Scientist: The target is an allene oxide cyclase barrel-like domain-containing protein from Actinomycetes. Its site combines strands, loops and a little helix, and the binder is a nanobody, numbered sequentially rather than by an antibody scheme.

Target: MRRQTLLLRFEPRATPPTDDPPTFDVTSGPGTVTLLEGDEDGVPTSARYASHVTMTGEDTFEETGEITFDGGSFTLSTPIPGVMQEFPESGMVLGAVTWRVQGSGRFSGASGLVSSNFAFQTDGSGAIEEQVARIVLP

Starting nanobody: EVQLVESGGGLVQPGGSLRLSCAASGFTVSNSAISWVRQAPGKGLEWIGRISFMGTTRYNPSLKSLVTISRDNSKNTLYLQMNSLRAEDTATYYCAKSDNMWGGSSENVDELDYWGQGTTVTVSS

The predicted pose of the binder on its target:
């Protein structure tokens, strides 16, 4: 088994919420991938993700989706709720979430955990997200 | 169709209190940022405050001590509680919704996309 630790960076965008409890979709756009440690073989240089978020409380959520690379992907889900918090004086929403991931395509048999940390500006002018993925590969 | 209907306006004496209601239809209040705005006779629009989809409130600093915004998600209704009312609080009061789920970053009423018809509050002895 091989290991990779990846840093992924995105500028995600969320749709307006619908339903009760509120749900919304997130798309990342193109993002960058950097190997932080581990096996260099098969490390992609870019990624994108798309996910579906359901609020489970006023500041907690669950999430499912997919991270896509050239030739492969990871499905993702939340083993514990993510959190976000609005900071109205600064015009920010900050948040953090853990994803459990399973690989397919060229990542078939891979699995791991991803820690995501994100910030959205409440005026819609921007968002940033950094993810650290620790992956075990065959 | 998105609709907002204000109610609860009327005549109140100085120093009195009043609670306005904003009944929403065509959308869920817990999915939206919704503002209260007022317009005194012959004056421009004045933003009072808003509640975000997460339940976080923000107020116009000049009105903050006078008002409280709340919501009841089971009734799909927003409220504006006003206390210690003065003659200068005489106005038509509106609730308004933005398509931005956070309500934007500002007190800018130009960013509000859907408006109710308003309810009139008169503060007079």
């Amino acid at each position: 088994m091989r290991r990779q630790t990846l840093l992924l960076r995105f500028e995600p965008r969320a749709t307006p919420p619908t339903d009760d409890p509120p749900t919304f979709d997130v798309t990342s756009g193109p993002g960058t991938v950097t190997l932080l440690e581990g096996d260099e073989d098969g490390v992609p240089t870019s990624a994108r993700y798309a996910s579906h978020v359901t609020m489970t409380g006023e500041d907690t959520f669950e999430e499912t989706g997919e991270i896509t690379f050239d030739g492969g992907s990871f499905t993702l889900s939340t083993p514990i709720p993510g959190v976000m918090q609005e900071f109205p004086e600064s015009g920010m929403v900050l948040g953090a979430v853990t994803w459990r991931v399973q690989g397919s395509g060229r990542f078939s048999g891979a699995s791991g955990l991803v820690s995501s940390n994100f910030a959205f500006q409440t005026d819609g002018s921007g968002a940033i997200e950094e993810q650290v993925a620790r992956i075990v590969l065959p | 169709e998105v609709q907002l209907v204000e109610s609860g306006g009327g005549l109140v004496q100085p120093g009195g209190s009043l609670r306005l209601s904003c009944a929403a239809s065509g959308f869920t209040v817990s999915n939206s940022a919704i503002s209260w705005v007022r317009q005194a006779p012959g004056k421009g629009l004045e933003w009072i405050g808003r509640i975000s989809f997460m339940g976080t409130t923000r107020y116009n600093p000049s009105l903050k001590s006078l008002v409280t915004i709340s919501r009841d998600n089971s009734k799909n209704t927003l409220y504006l509680q006003m206390n210690s009312l003065r003659a200068e609080d005489t106005a038509t009061y509106y609730c308004a919704k933005s398509d931005n789920m956070w309500g934007g970053s500002s007190e800018n009423v130009d960013e509000l996309d859907y408006w109710g018809q308003g309810t009139t509050v008169t503060v007079s002895s």

Colleague: Every structure and binding outcome here is computed, and none is measured. Each round is compared with the template, the best design so far.

Scientist: Is S52G+G104E harmful or helpful to the complex?

Colleague: Very harmful, by prediction. In the template, S52 in CDR2 hydrogen-bonds to target E86, while G104 in CDR3 grazes target T122 and D123. The variant cannot be placed reliably, and neither replacement can be blamed alone.

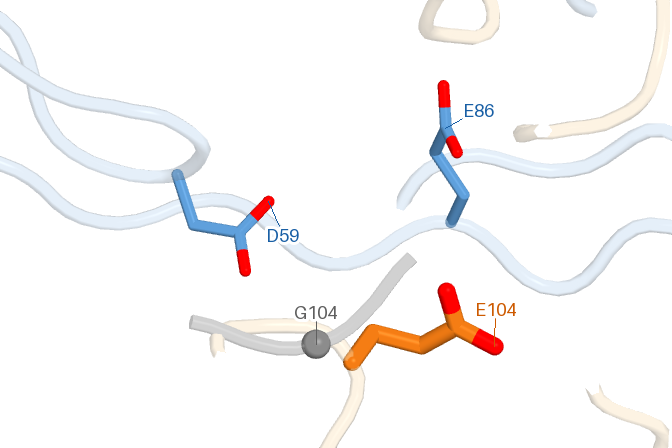
G104E near target D59 and E86, with the old binder overlaid on the new pose (old side chain gray, new orange, target residues blue). Here and below, any dashes link polar atoms that lie close in one sampled model; the text counts only contacts that most of the models share.

Scientist: Does S52H alone send binding up, down or nowhere?

Colleague: Far down, in the prediction. No dependable pose emerges. Serine's small hydroxyl reaches target E86, and a histidine ring may simply not fit there.

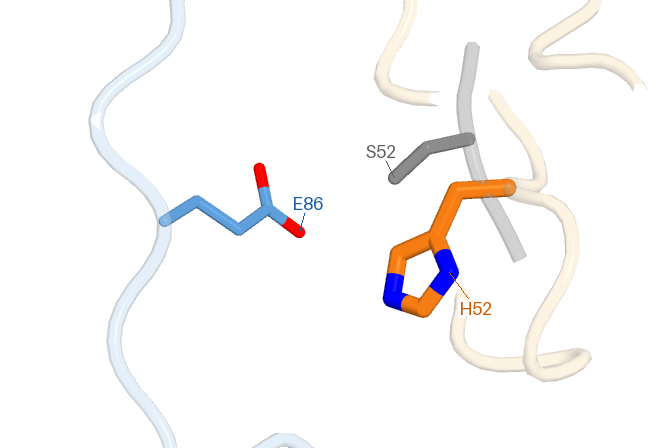
S52H beside target E86.

Scientist: Is S52R+G104Q predicted to be the better binder?

Colleague: No, predicted far worse, again with an uncertain pose. Arginine could in principle pair with target E86, but all three variants remove the serine that bonds to it, suggesting a shared cause. G104Q may contribute too.

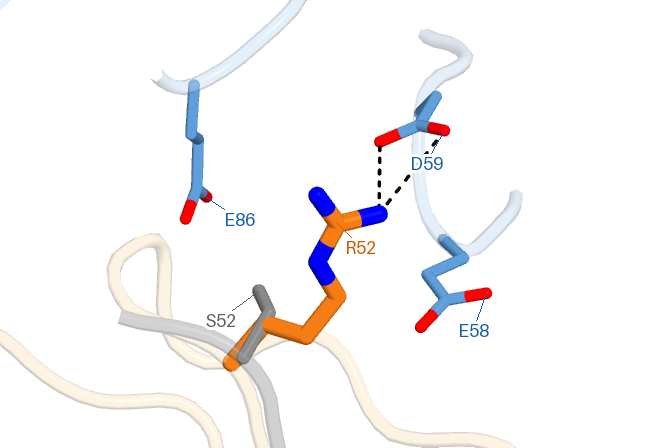
S52R with target E58, D59 and E86, the old binder overlaid on the new pose.

Scientist: Would binding suffer with R58L?

Colleague: No, it is predicted to improve, and this becomes the template. R58 in CDR2 hydrogen-bonds to the backbone of target P88, whereas leucine rests against P88 and E89. A nonpolar side chain plausibly suits the proline ring better than a flexible, charged one.

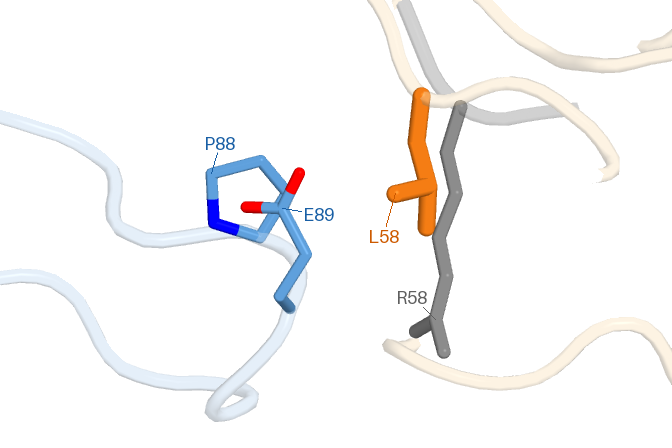
R58L beside target P88 and E89.

Scientist: Does T56V+W102F help or harm?

Colleague: Neither; it is predicted roughly neutral, so the template stays. In CDR2, valine loses threonine's hydrogen bond to target E86 but still lies against E86 and P88. In CDR3, phenylalanine keeps tryptophan's contacts with target E86, V93 and T122 and adds F120. Both replacements may be tolerated, or their effects may cancel.

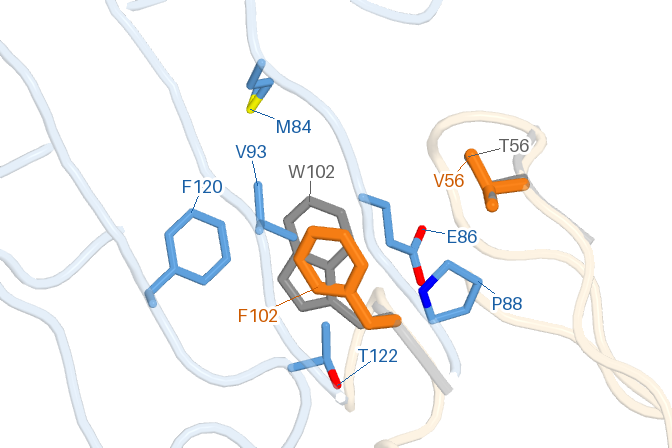
T56V and W102F among target E86, P88, V93, F120 and T122.

Scientist: Up, down or flat for T56L?

Colleague: Predicted binding goes down. Leucine also touches target E86 and P88 without the hydrogen bond. Since valine loses that bond in a roughly neutral pair, leucine's greater size or different branching may be the trouble.

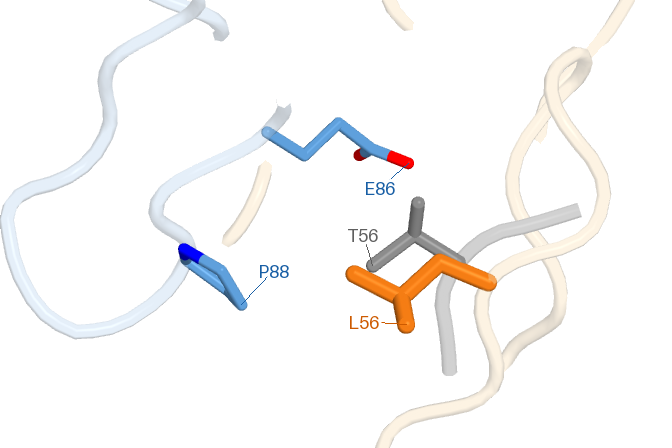
T56L beside target E86 and P88.

Scientist: Is S30K+M54K expected to bind better?

Colleague: No, far worse. In CDR1, K30 turns a glancing contact into packing against target D20 and P22 and a salt bridge with D20. In CDR2, K54 trades methionine's packing against target D59 and M84 for a salt bridge with D59 and a hydrogen bond to the E58 backbone. These polar contacts may not repay the lost packing and the cost of stripping water from lysine, though neither replacement is isolated.

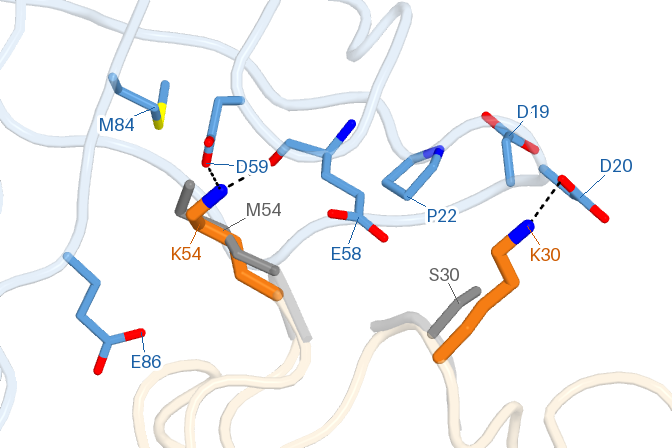
S30K and M54K with target D20, P22, E58, D59 and M84.

Scientist: If N31S is made, does binding suffer?

Colleague: No, modelled binding improves, and N31S joins R58L in the template. Like asparagine, this CDR1 serine sits against target P17 and T18 and hydrogen-bonds to the D19 backbone, but it also bonds to the T18 backbone. Its short reach seems to suit this loop, although binder W102 loses contact with target E86.

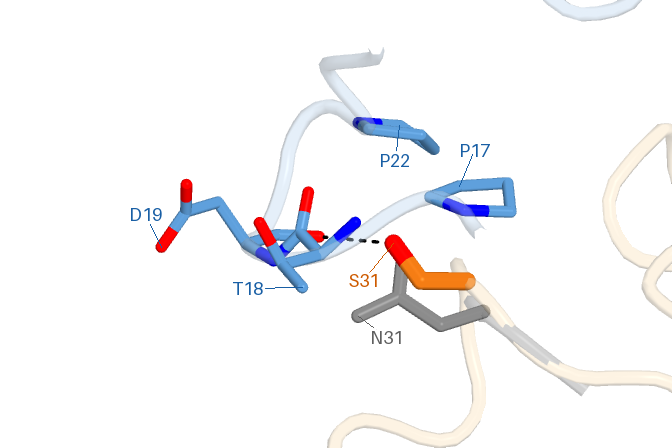
N31S beside target P17, T18, D19 and P22.

Scientist: Is S31L helpful or harmful?

Colleague: Strongly harmful, as computed. Leucine touches target P17 and P22, but its side chain cannot hydrogen-bond, and both backbone bonds disappear. Neighbouring binder S30 also loses its hydrogen bond to target D20.

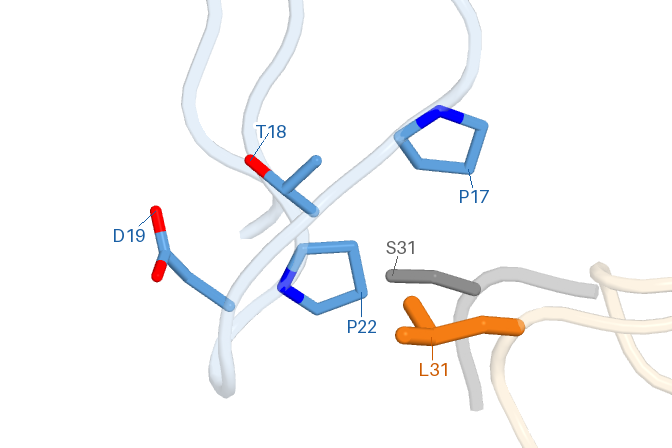
S31L beside target P17, T18, D19 and P22.

Scientist: Which way does S31D move binding?

Colleague: Sharply down, by prediction. Aspartate keeps the packing against target P17 and T18 and the D19 backbone bond, but the T18 bond goes, as does the bond from binder S30 to target D20. A negative charge is probably unwelcome beside the acidic D19 and D20.

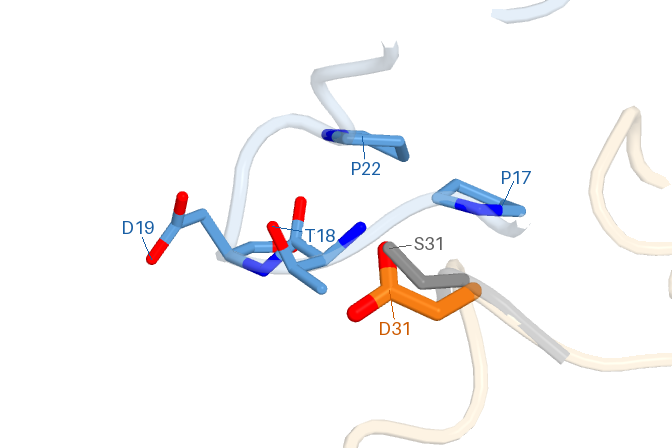
S31D beside target P17, T18, D19 and P22.

Scientist: Is F53N+T57N the better binder?

Colleague: No, predicted far worse. The F53 ring in CDR2 nestles against target P17, P22, F24 and M55, whereas asparagine only brushes E58. Binder S30 and S31 lose contacts too. Binder position 57 hardly reaches target P88 either way, so leaving the hydrophobic patch is the likelier cause, though the pair cannot prove it.

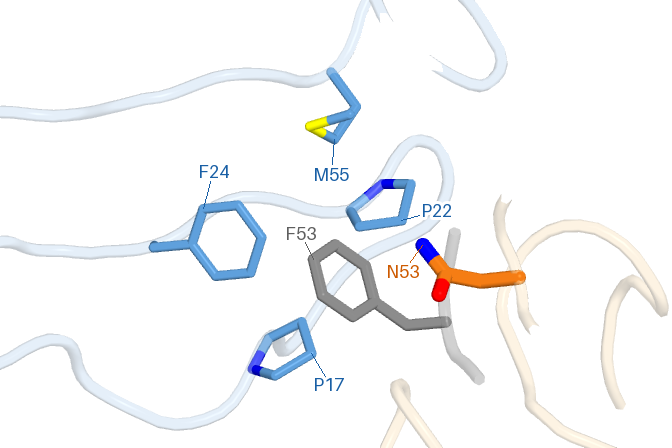
F53N with target P17, P22, F24 and M55.

Scientist: Would R50N cost any binding?

Colleague: Yes, predicted binding suffers badly. R50 in CDR2 forms a salt bridge with target E86. Asparagine, shorter and uncharged, finds no lasting contact, which suggests that the charge pair matters.

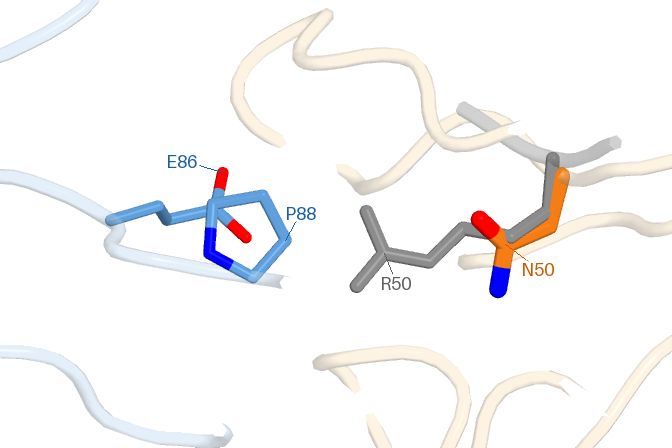
R50N with target E86 and P88.

Scientist: Does S31M+S52H harm or help the complex?

Colleague: It is predicted to do great harm. Both serines hydrogen-bond to the target in the template, S31 to T18 and D19, and S52 to E86. The variant has no trustworthy pose to interpret, and S52H alone is already very damaging, so methionine's share is unknown.

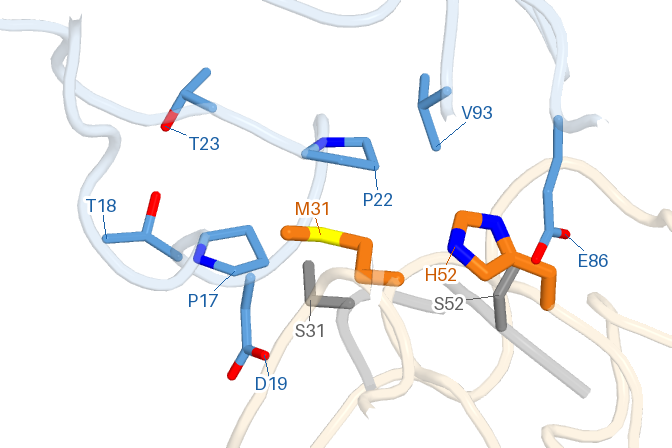
S31M and S52H with target P17, T18, D19, P22 and E86.

Scientist: Up, down or flat with S30R+N100S?

Colleague: Up, in the prediction, and both enter the template. R30 exchanges serine's hydrogen bond to target D20 for a salt bridge and lies along D20 and P22. In CDR3, S100 gives up asparagine's bond to the target T122 backbone and has no steady partner. Binder S31 also gains contact with target P22, and binder M101 with target A14. Arginine's fit to the acidic loop is an appealing explanation, but the gain belongs to the pair.

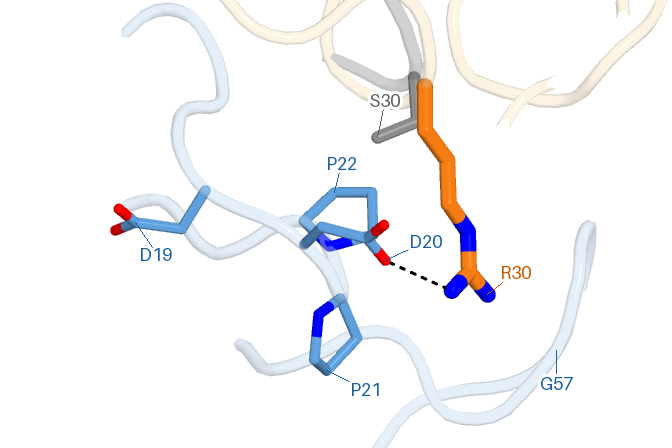
S30R near target D19, D20, P21, P22 and G57.

Scientist: Is S31N+M54I predicted to beat the template?

Colleague: No, predicted worse. Asparagine loses serine's packing and backbone bond at target T18. Isoleucine keeps methionine's contacts with target D59, M84 and Q85 and adds E86. Binder R30 trades packing against target D20 for backbone bonds to G57 and E58, while binder M101 leaves target A14 and F24. The decline fits the earlier preference for S31, without clearing isoleucine.

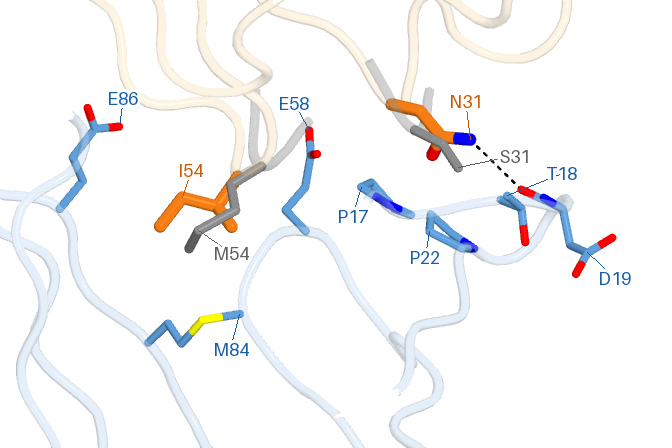
S31N and M54I with target P17, T18, D19, M84 and E86.

Scientist: Would binding suffer with S31N+W102F?

Colleague: Yes, it is expected to. N31 again loses target T18, while F102 keeps target V93 and T122 and adds F120. Despite small gains elsewhere, binder F53 slips from target P17 and P22, and binder R30 stops packing against target D20. Because W102F also appears in a neutral pair, S31N is the likelier culprit.

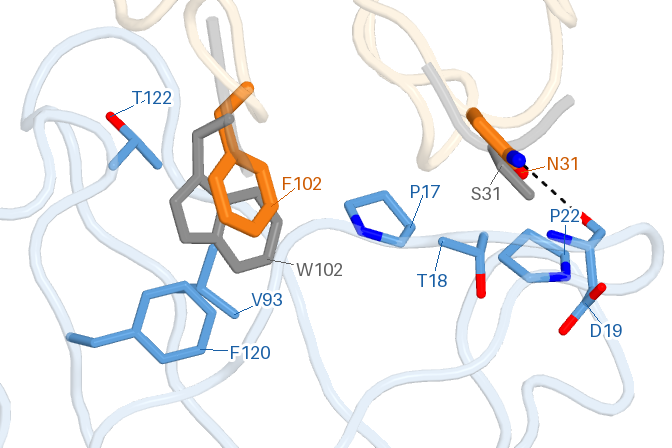
S31N and W102F with target P17, T18, D19, V93, F120 and T122.

Scientist: Which design comes out best overall?

Colleague: The one carrying S30R+N31S+R58L+N100S. It is predicted to bind far better than the start, with a confidently modelled interface.

Its sequence: EVQLVESGGGLVQPGGSLRLSCAASGFTVRSSAISWVRQAPGKGLEWIGRISFMGTTLYNPSLKSLVTISRDNSKNTLYLQMNSLRAEDTATYYCAKSDSMWGGSSENVDELDYWGQGTTVTVSS

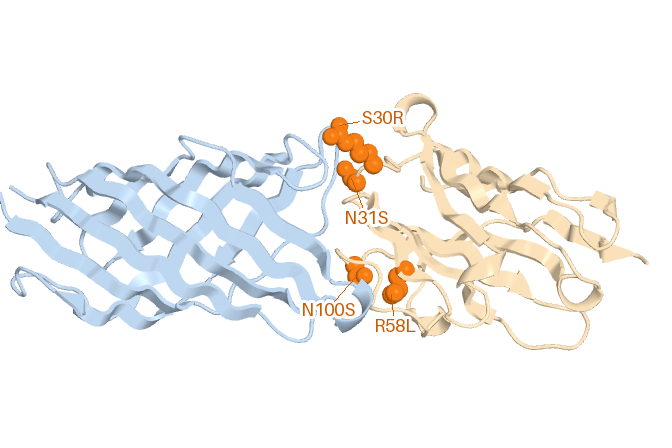
The whole final complex, target pale blue and binder pale orange, with side chains that differ from the start as orange spheres.

Scientist: So what does this target want from a binder?

Colleague: In CDR1, the predictions favor a small hydrogen-bonding serine at 31 against the target T18 and D19 backbone, and arginine at 30 beside target D20, at least when paired with N100S. In CDR2, they favor R50 and S52 engaging target E86, an aromatic F53 on the hydrophobic patch, methionine at 54 against target M84, a compact residue at 56, and leucine at 58 against target P88. In CDR3, M101 and an aromatic residue at 102 supply further packing.

They disfavor bulk at binder positions 52 and 56, leucine or aspartate at 31, and losing the R50 salt bridge. Trading the packing at 53 or 54 for polar side chains also looks costly, though that evidence comes from paired replacements.